Biochemist: An arginine on the target, a thiol-disulfide isomerase from Alteromonadaceae, lies against two heavy-chain loops of our starting antibody Fv.

The target sequence is: MKIAFFTGPQCCLCDDADELLRQSSVYEQLQITKHNIRDNTDHYHLYAVRIPVLKREDNGVELGWPFTLDELELFLK

The starting Fv is: VH: QITLKESGPTLVKPTQTLTLTCTVSGFSLTEYVVHWIRQPPGKALEWLGVITYTGRTIYNAAFMSRLTITKDNSKNQVVLTMNNMDPVDTATYYCARTDILDSDGEYWGQGTLVTVSS VL: DIQMTQSPSSLSASVGDRVTITCKASQDSGVFLAWYQQKPGKAPKLLIYDASNRFTGVPDRFSGSGYGTDFTFTISSLQPEDIATYFCQQYYDLPYTFGQGTKLEIK

How should I read the mutations?

Structural biologist: Every structure and binding effect here is computed, not measured. Numbering runs sequentially along each chain, making that arginine target R50. Each round is compared with the parent, the best design so far.

Biochemist: Round one mutates Y to E at heavy position 53, where tyrosine rests against target R50 and hydrogen-bonds to it. What happens?

Structural biologist: Predicted affinity increases greatly, and this becomes the parent. Glutamate still lies against R50 and now forms a salt bridge, so charge pairing probably explains the gain.

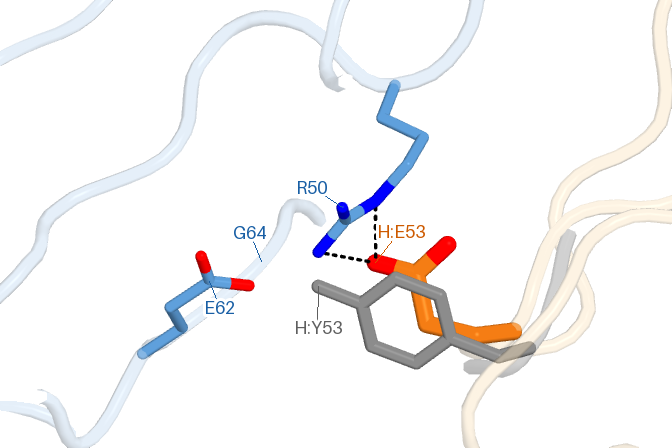
Heavy Y to E at position 53 near target R50, with the old side chain gray, the new one orange and target residues blue. Here and below, any dashes link polar atoms that lie close in one sampled model; the discussion ignores those that don't recur across predictions.

Biochemist: What about L to Q at heavy position 101? The leucine sits against target H45.

Structural biologist: Predicted binding is about the same, so the parent stays. Glutamine only grazes H45, while light D50 gains packing there. The leucine's contact seems dispensable.

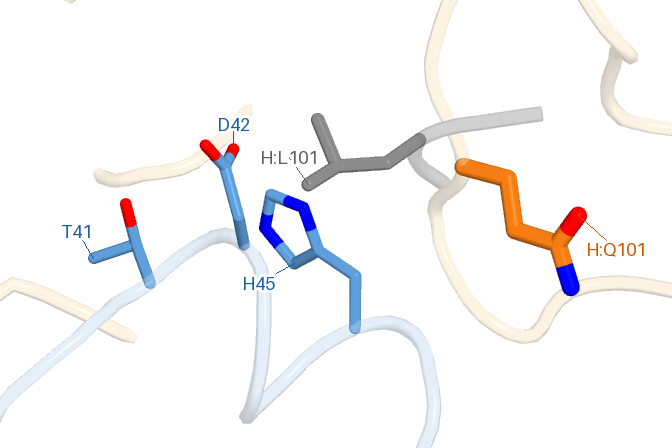
Heavy L to Q at position 101, near target T41, D42 and H45.

Biochemist: Now two heavy mutations together: T to I at position 52, which brushes target V49, and L to P at position 101, beside target H45.

Structural biologist: The pair comes out behind in the prediction and is dropped. Isoleucine meets target V49 and R50, heavy I58 reaches V49, and proline keeps the H45 contact. This round alone cannot assign blame.

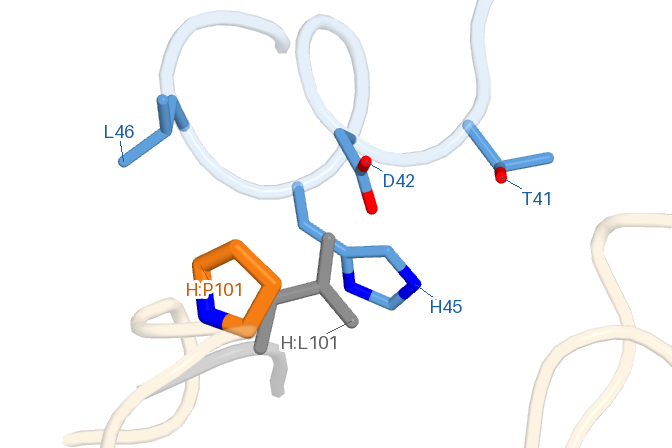
Heavy L to P at position 101, near target H45 and L46.

Biochemist: And T to I at heavy position 52 alone, beside target V49?

Structural biologist: It underperforms the parent in silico too. It and heavy I58 contact V49, but heavy V33 loses packing against target R50, as does heavy T54 against target G64 and W65. The larger side chain may displace its neighbours.

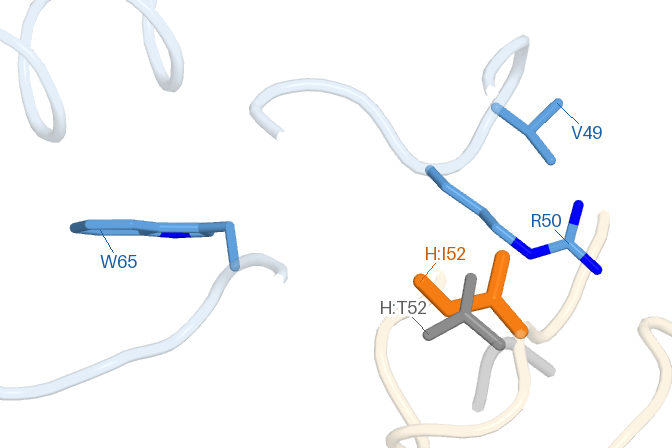
Heavy T to I at position 52, near target V49, R50 and W65.

Biochemist: Light Y96 just skims target A48 and V49. What does Y to M at position 96 do?

Structural biologist: It is predicted to diminish binding, so tyrosine stays. Methionine makes no lasting target contact. The ring may help shape the interface despite touching so little.

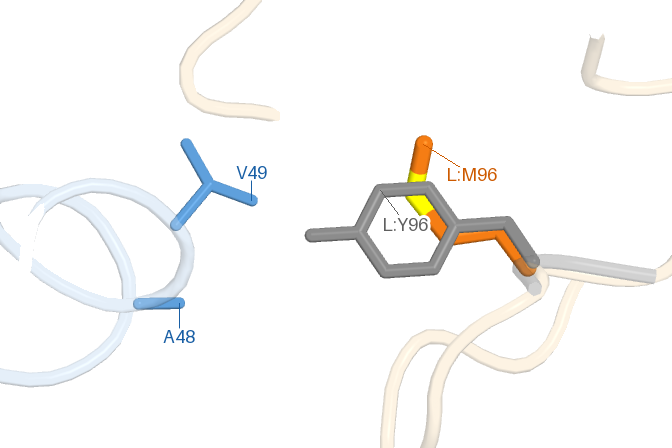
Light Y to M at position 96, near target A48 and V49.

Biochemist: What of T to M at heavy position 52, again replacing that faint contact with target V49?

Structural biologist: Predicted affinity decreases sharply, and the mutation is discarded. Methionine presses on target V49 and R50, but heavy T54 loses target G64, and light Y92 loses a hydrogen bond to target R38. A long side chain here may shift the whole fit.

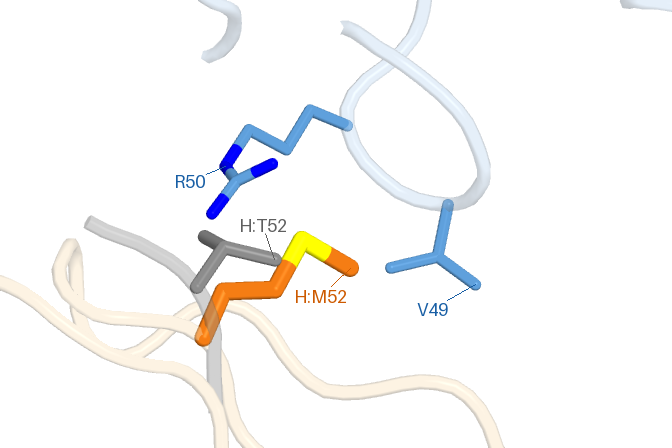
Heavy T to M at position 52, near target V49 and R50.

Biochemist: Next is E to W at heavy position 53, the salt-bridge partner of target R50.

Structural biologist: That falls far behind in the prediction, so glutamate remains. The model gives no reliable placement from which to read contacts, though losing the negative charge is a plausible cause.

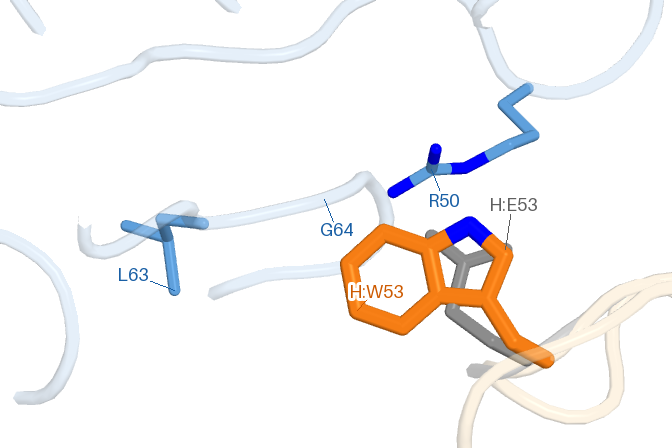
Heavy E to W at position 53, near target R50, L63 and G64.

Biochemist: How about Y to D at light position 92? The tyrosine lies against target R38 and hydrogen-bonds to it, alongside backbone hydrogen bonds to target R38 and Y44.

Structural biologist: This is predicted to bind more tightly and becomes the parent. Aspartate keeps the backbone bonds and forms a salt bridge with R38, while light D93 loses its own. Position 92 may be the better place for that charge pairing.

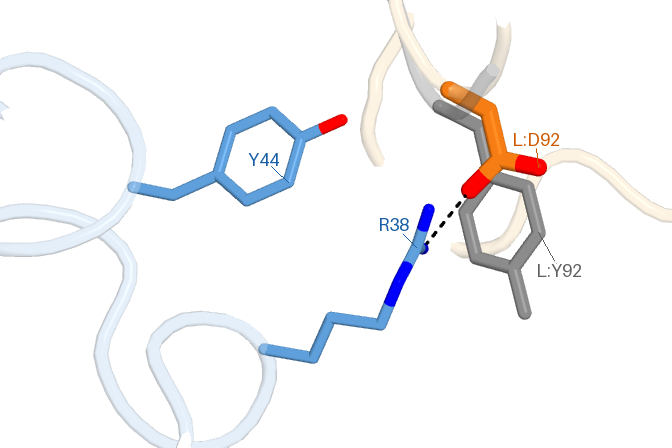
Light Y to D at position 92, near target R38 and Y44.

Biochemist: This round pairs T to V at heavy position 52 with I to V at heavy position 100. The old residues graze target V49 and H45, respectively.

Structural biologist: Together they are predicted to boost binding, and both carry forward. Heavy V52 nestles against target V49 and R50, while heavy V100 still hardly reaches H45. Heavy I58 gains contact with V49, and heavy R56 meets target P66 and hydrogen-bonds to the target W65 backbone. Valine is threonine-sized but nonpolar, so it may fit where isoleucine and methionine crowd, though neither mutation is isolated.

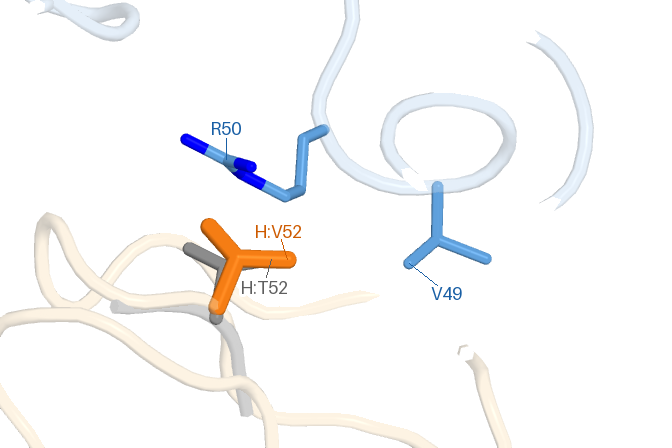
Heavy T to V at position 52, near target V49 and R50.

Biochemist: Then D to G at heavy position 102, with D to E at light position 50? The former has no stable target contact; the latter touches target T41 and hydrogen-bonds to target H45.

Structural biologist: The pair is predicted to bind more weakly and is set aside. Light E50 hydrogen-bonds to T41 instead of H45, heavy L101 gains a backbone bond to H45, and glycine stays out of contact. Either the redirected bond or a looser heavy loop could be responsible.

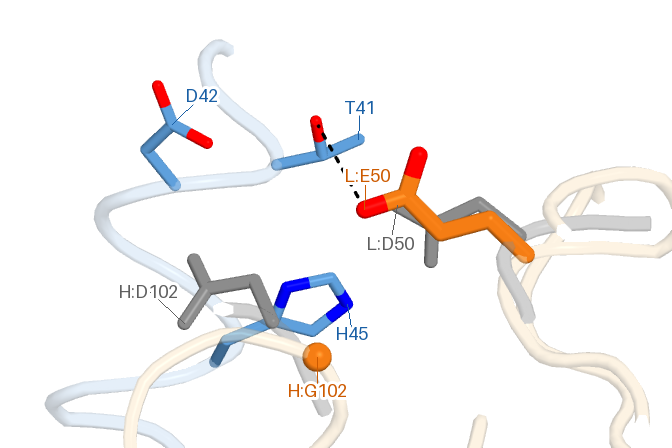
Light D to E at position 50 and heavy D to G at position 102, near target T41, D42 and H45.

Biochemist: What about reverting D to Y at light position 92, currently salt-bridged to target R38?

Structural biologist: Predicted affinity decreases, so aspartate is retained. Tyrosine recovers its earlier contacts without the salt bridge, and heavy V52 loses contact with target R50. That supports a preference for negative charge here.

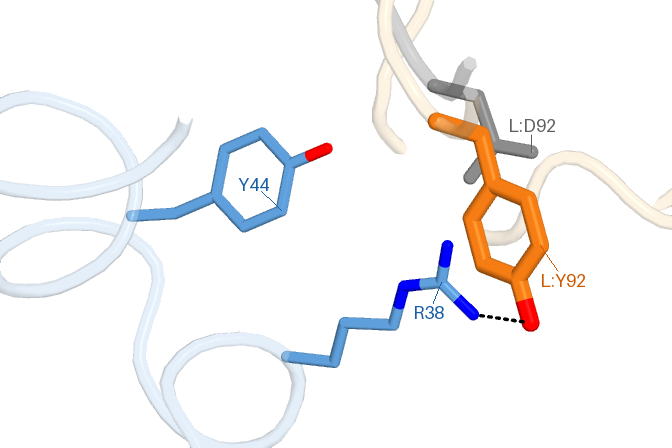
Light D to Y at position 92, near target R38 and Y44.

Biochemist: Heavy V33 sits against target V49 and R50. How does V to Y at position 33 fare?

Structural biologist: It underperforms badly in silico, and valine stays. Tyrosine touches the same residues, while heavy I58 loses V49. Crowding is plausible, but the contacts hardly explain so large a drop.

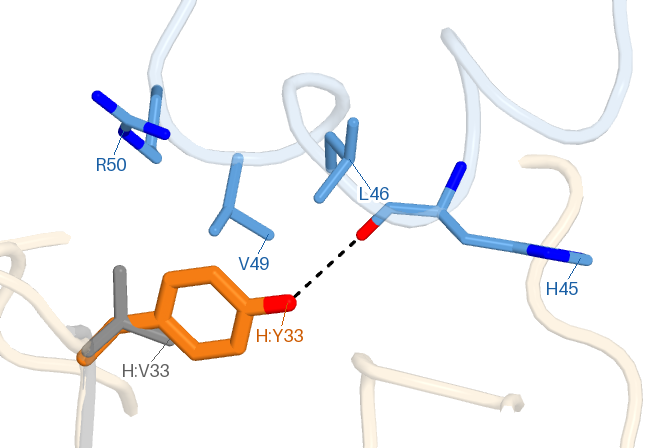
Heavy V to Y at position 33, near target H45, L46, V49 and R50.

Biochemist: And F to W at light position 32, whose ring rests on target Y44?

Structural biologist: The prediction is essentially level, leaving the parent unchanged. Tryptophan keeps Y44 and adds target T41, so there seems to be room for a larger ring but no reward.

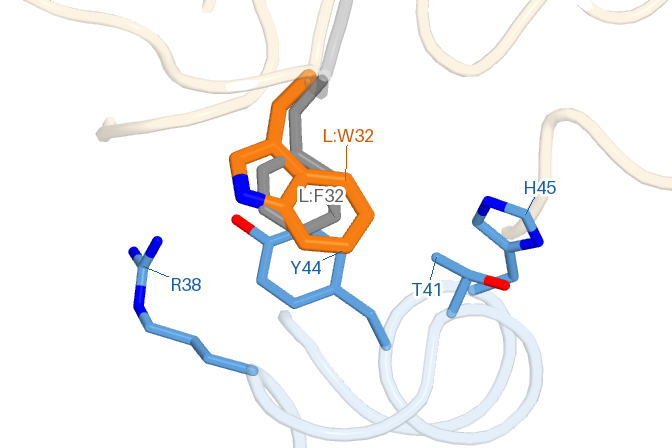
Light F to W at position 32, near target T41 and Y44.

Biochemist: What about V to W at heavy position 52, where valine contacts target V49 and R50?

Structural biologist: It is predicted to bind far more weakly and is not kept. No dependable bound arrangement emerges, but excess bulk would fit the isoleucine and methionine results.

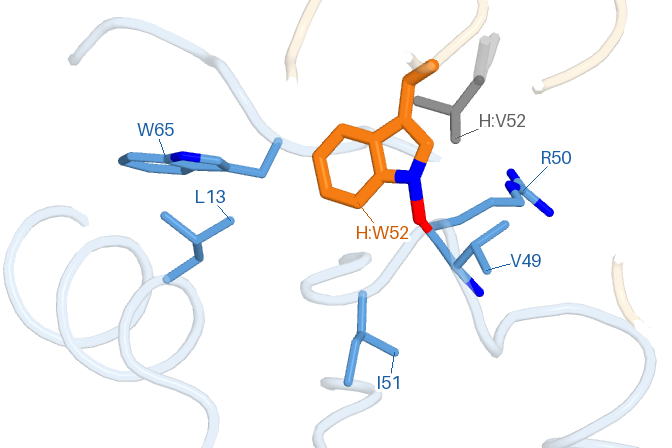
Heavy V to W at position 52, near target V49, R50 and W65.

Biochemist: Take E to D at heavy position 53 with V to I at heavy position 100. Glutamate lies along target R50 in a salt bridge, and valine skims target H45.

Structural biologist: The combination comes out behind in the prediction, so the parent stands. Aspartate keeps the bridge but loses the packing, and isoleucine still only skims H45. Heavy R56 loses target P66, while light F32 gains target T41. Glutamate's extra reach may matter, but the two effects cannot be separated.

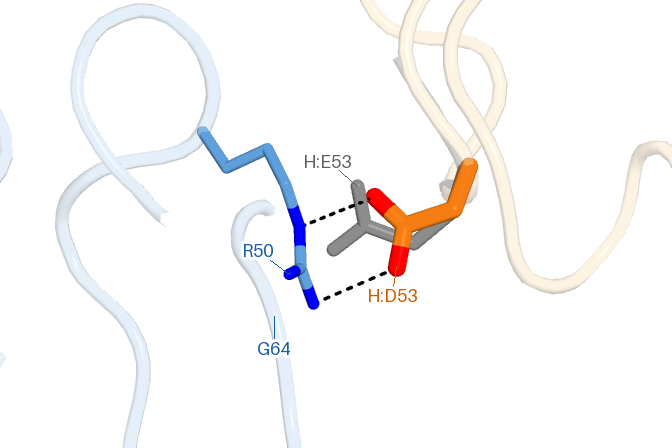
Heavy E to D at position 53, near target R50 and G64.

Biochemist: Which design is best overall?

Structural biologist: The one from round nine, predicted to bind far more tightly than the start. Its heavy chain carries T to V at position 52, Y to E at position 53 and I to V at position 100, and its light chain Y to D at position 92.

Its sequence is: VH: QITLKESGPTLVKPTQTLTLTCTVSGFSLTEYVVHWIRQPPGKALEWLGVIVETGRTIYNAAFMSRLTITKDNSKNQVVLTMNNMDPVDTATYYCARTDVLDSDGEYWGQGTLVTVSS VL: DIQMTQSPSSLSASVGDRVTITCKASQDSGVFLAWYQQKPGKAPKLLIYDASNRFTGVPDRFSGSGYGTDFTFTISSLQPEDIATYFCQQYDDLPYTFGQGTKLEIK

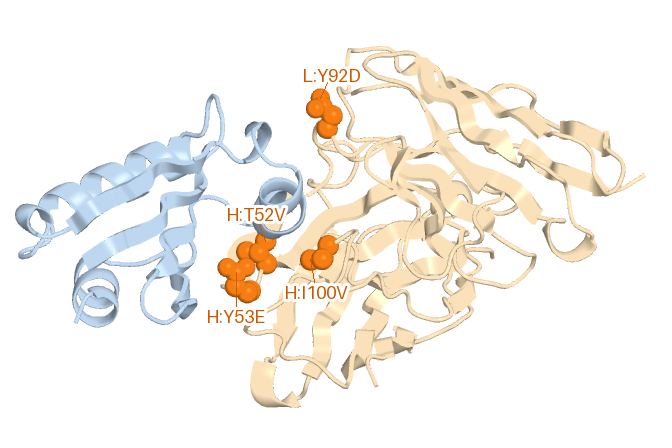
The final complex, with the target pale blue, the binder pale orange and side chains that differ from the start as orange spheres.

Biochemist: So what does this target want from a binder?

Structural biologist: The predictions favor acidic partners for two arginines: glutamate at heavy 53 for target R50, and aspartate at light 92 for target R38. Around target V49 they favor compact nonpolar side chains, with valine at heavy 33 and 52, although the gain at 52 comes paired with valine at heavy 100.

In the modelled interface, heavy T54 and R56 hydrogen-bond to the target backbone, aromatic light F32 and Y91 rest on target Y44, and light D50 hydrogen-bonds to target H45. The predictions argue against anything bulkier than valine at heavy 52, aromatic rings at heavy 33 or 53, and methionine in place of light Y96. Extra contact alone does not reliably raise predicted affinity; matching charge and size appears to matter more.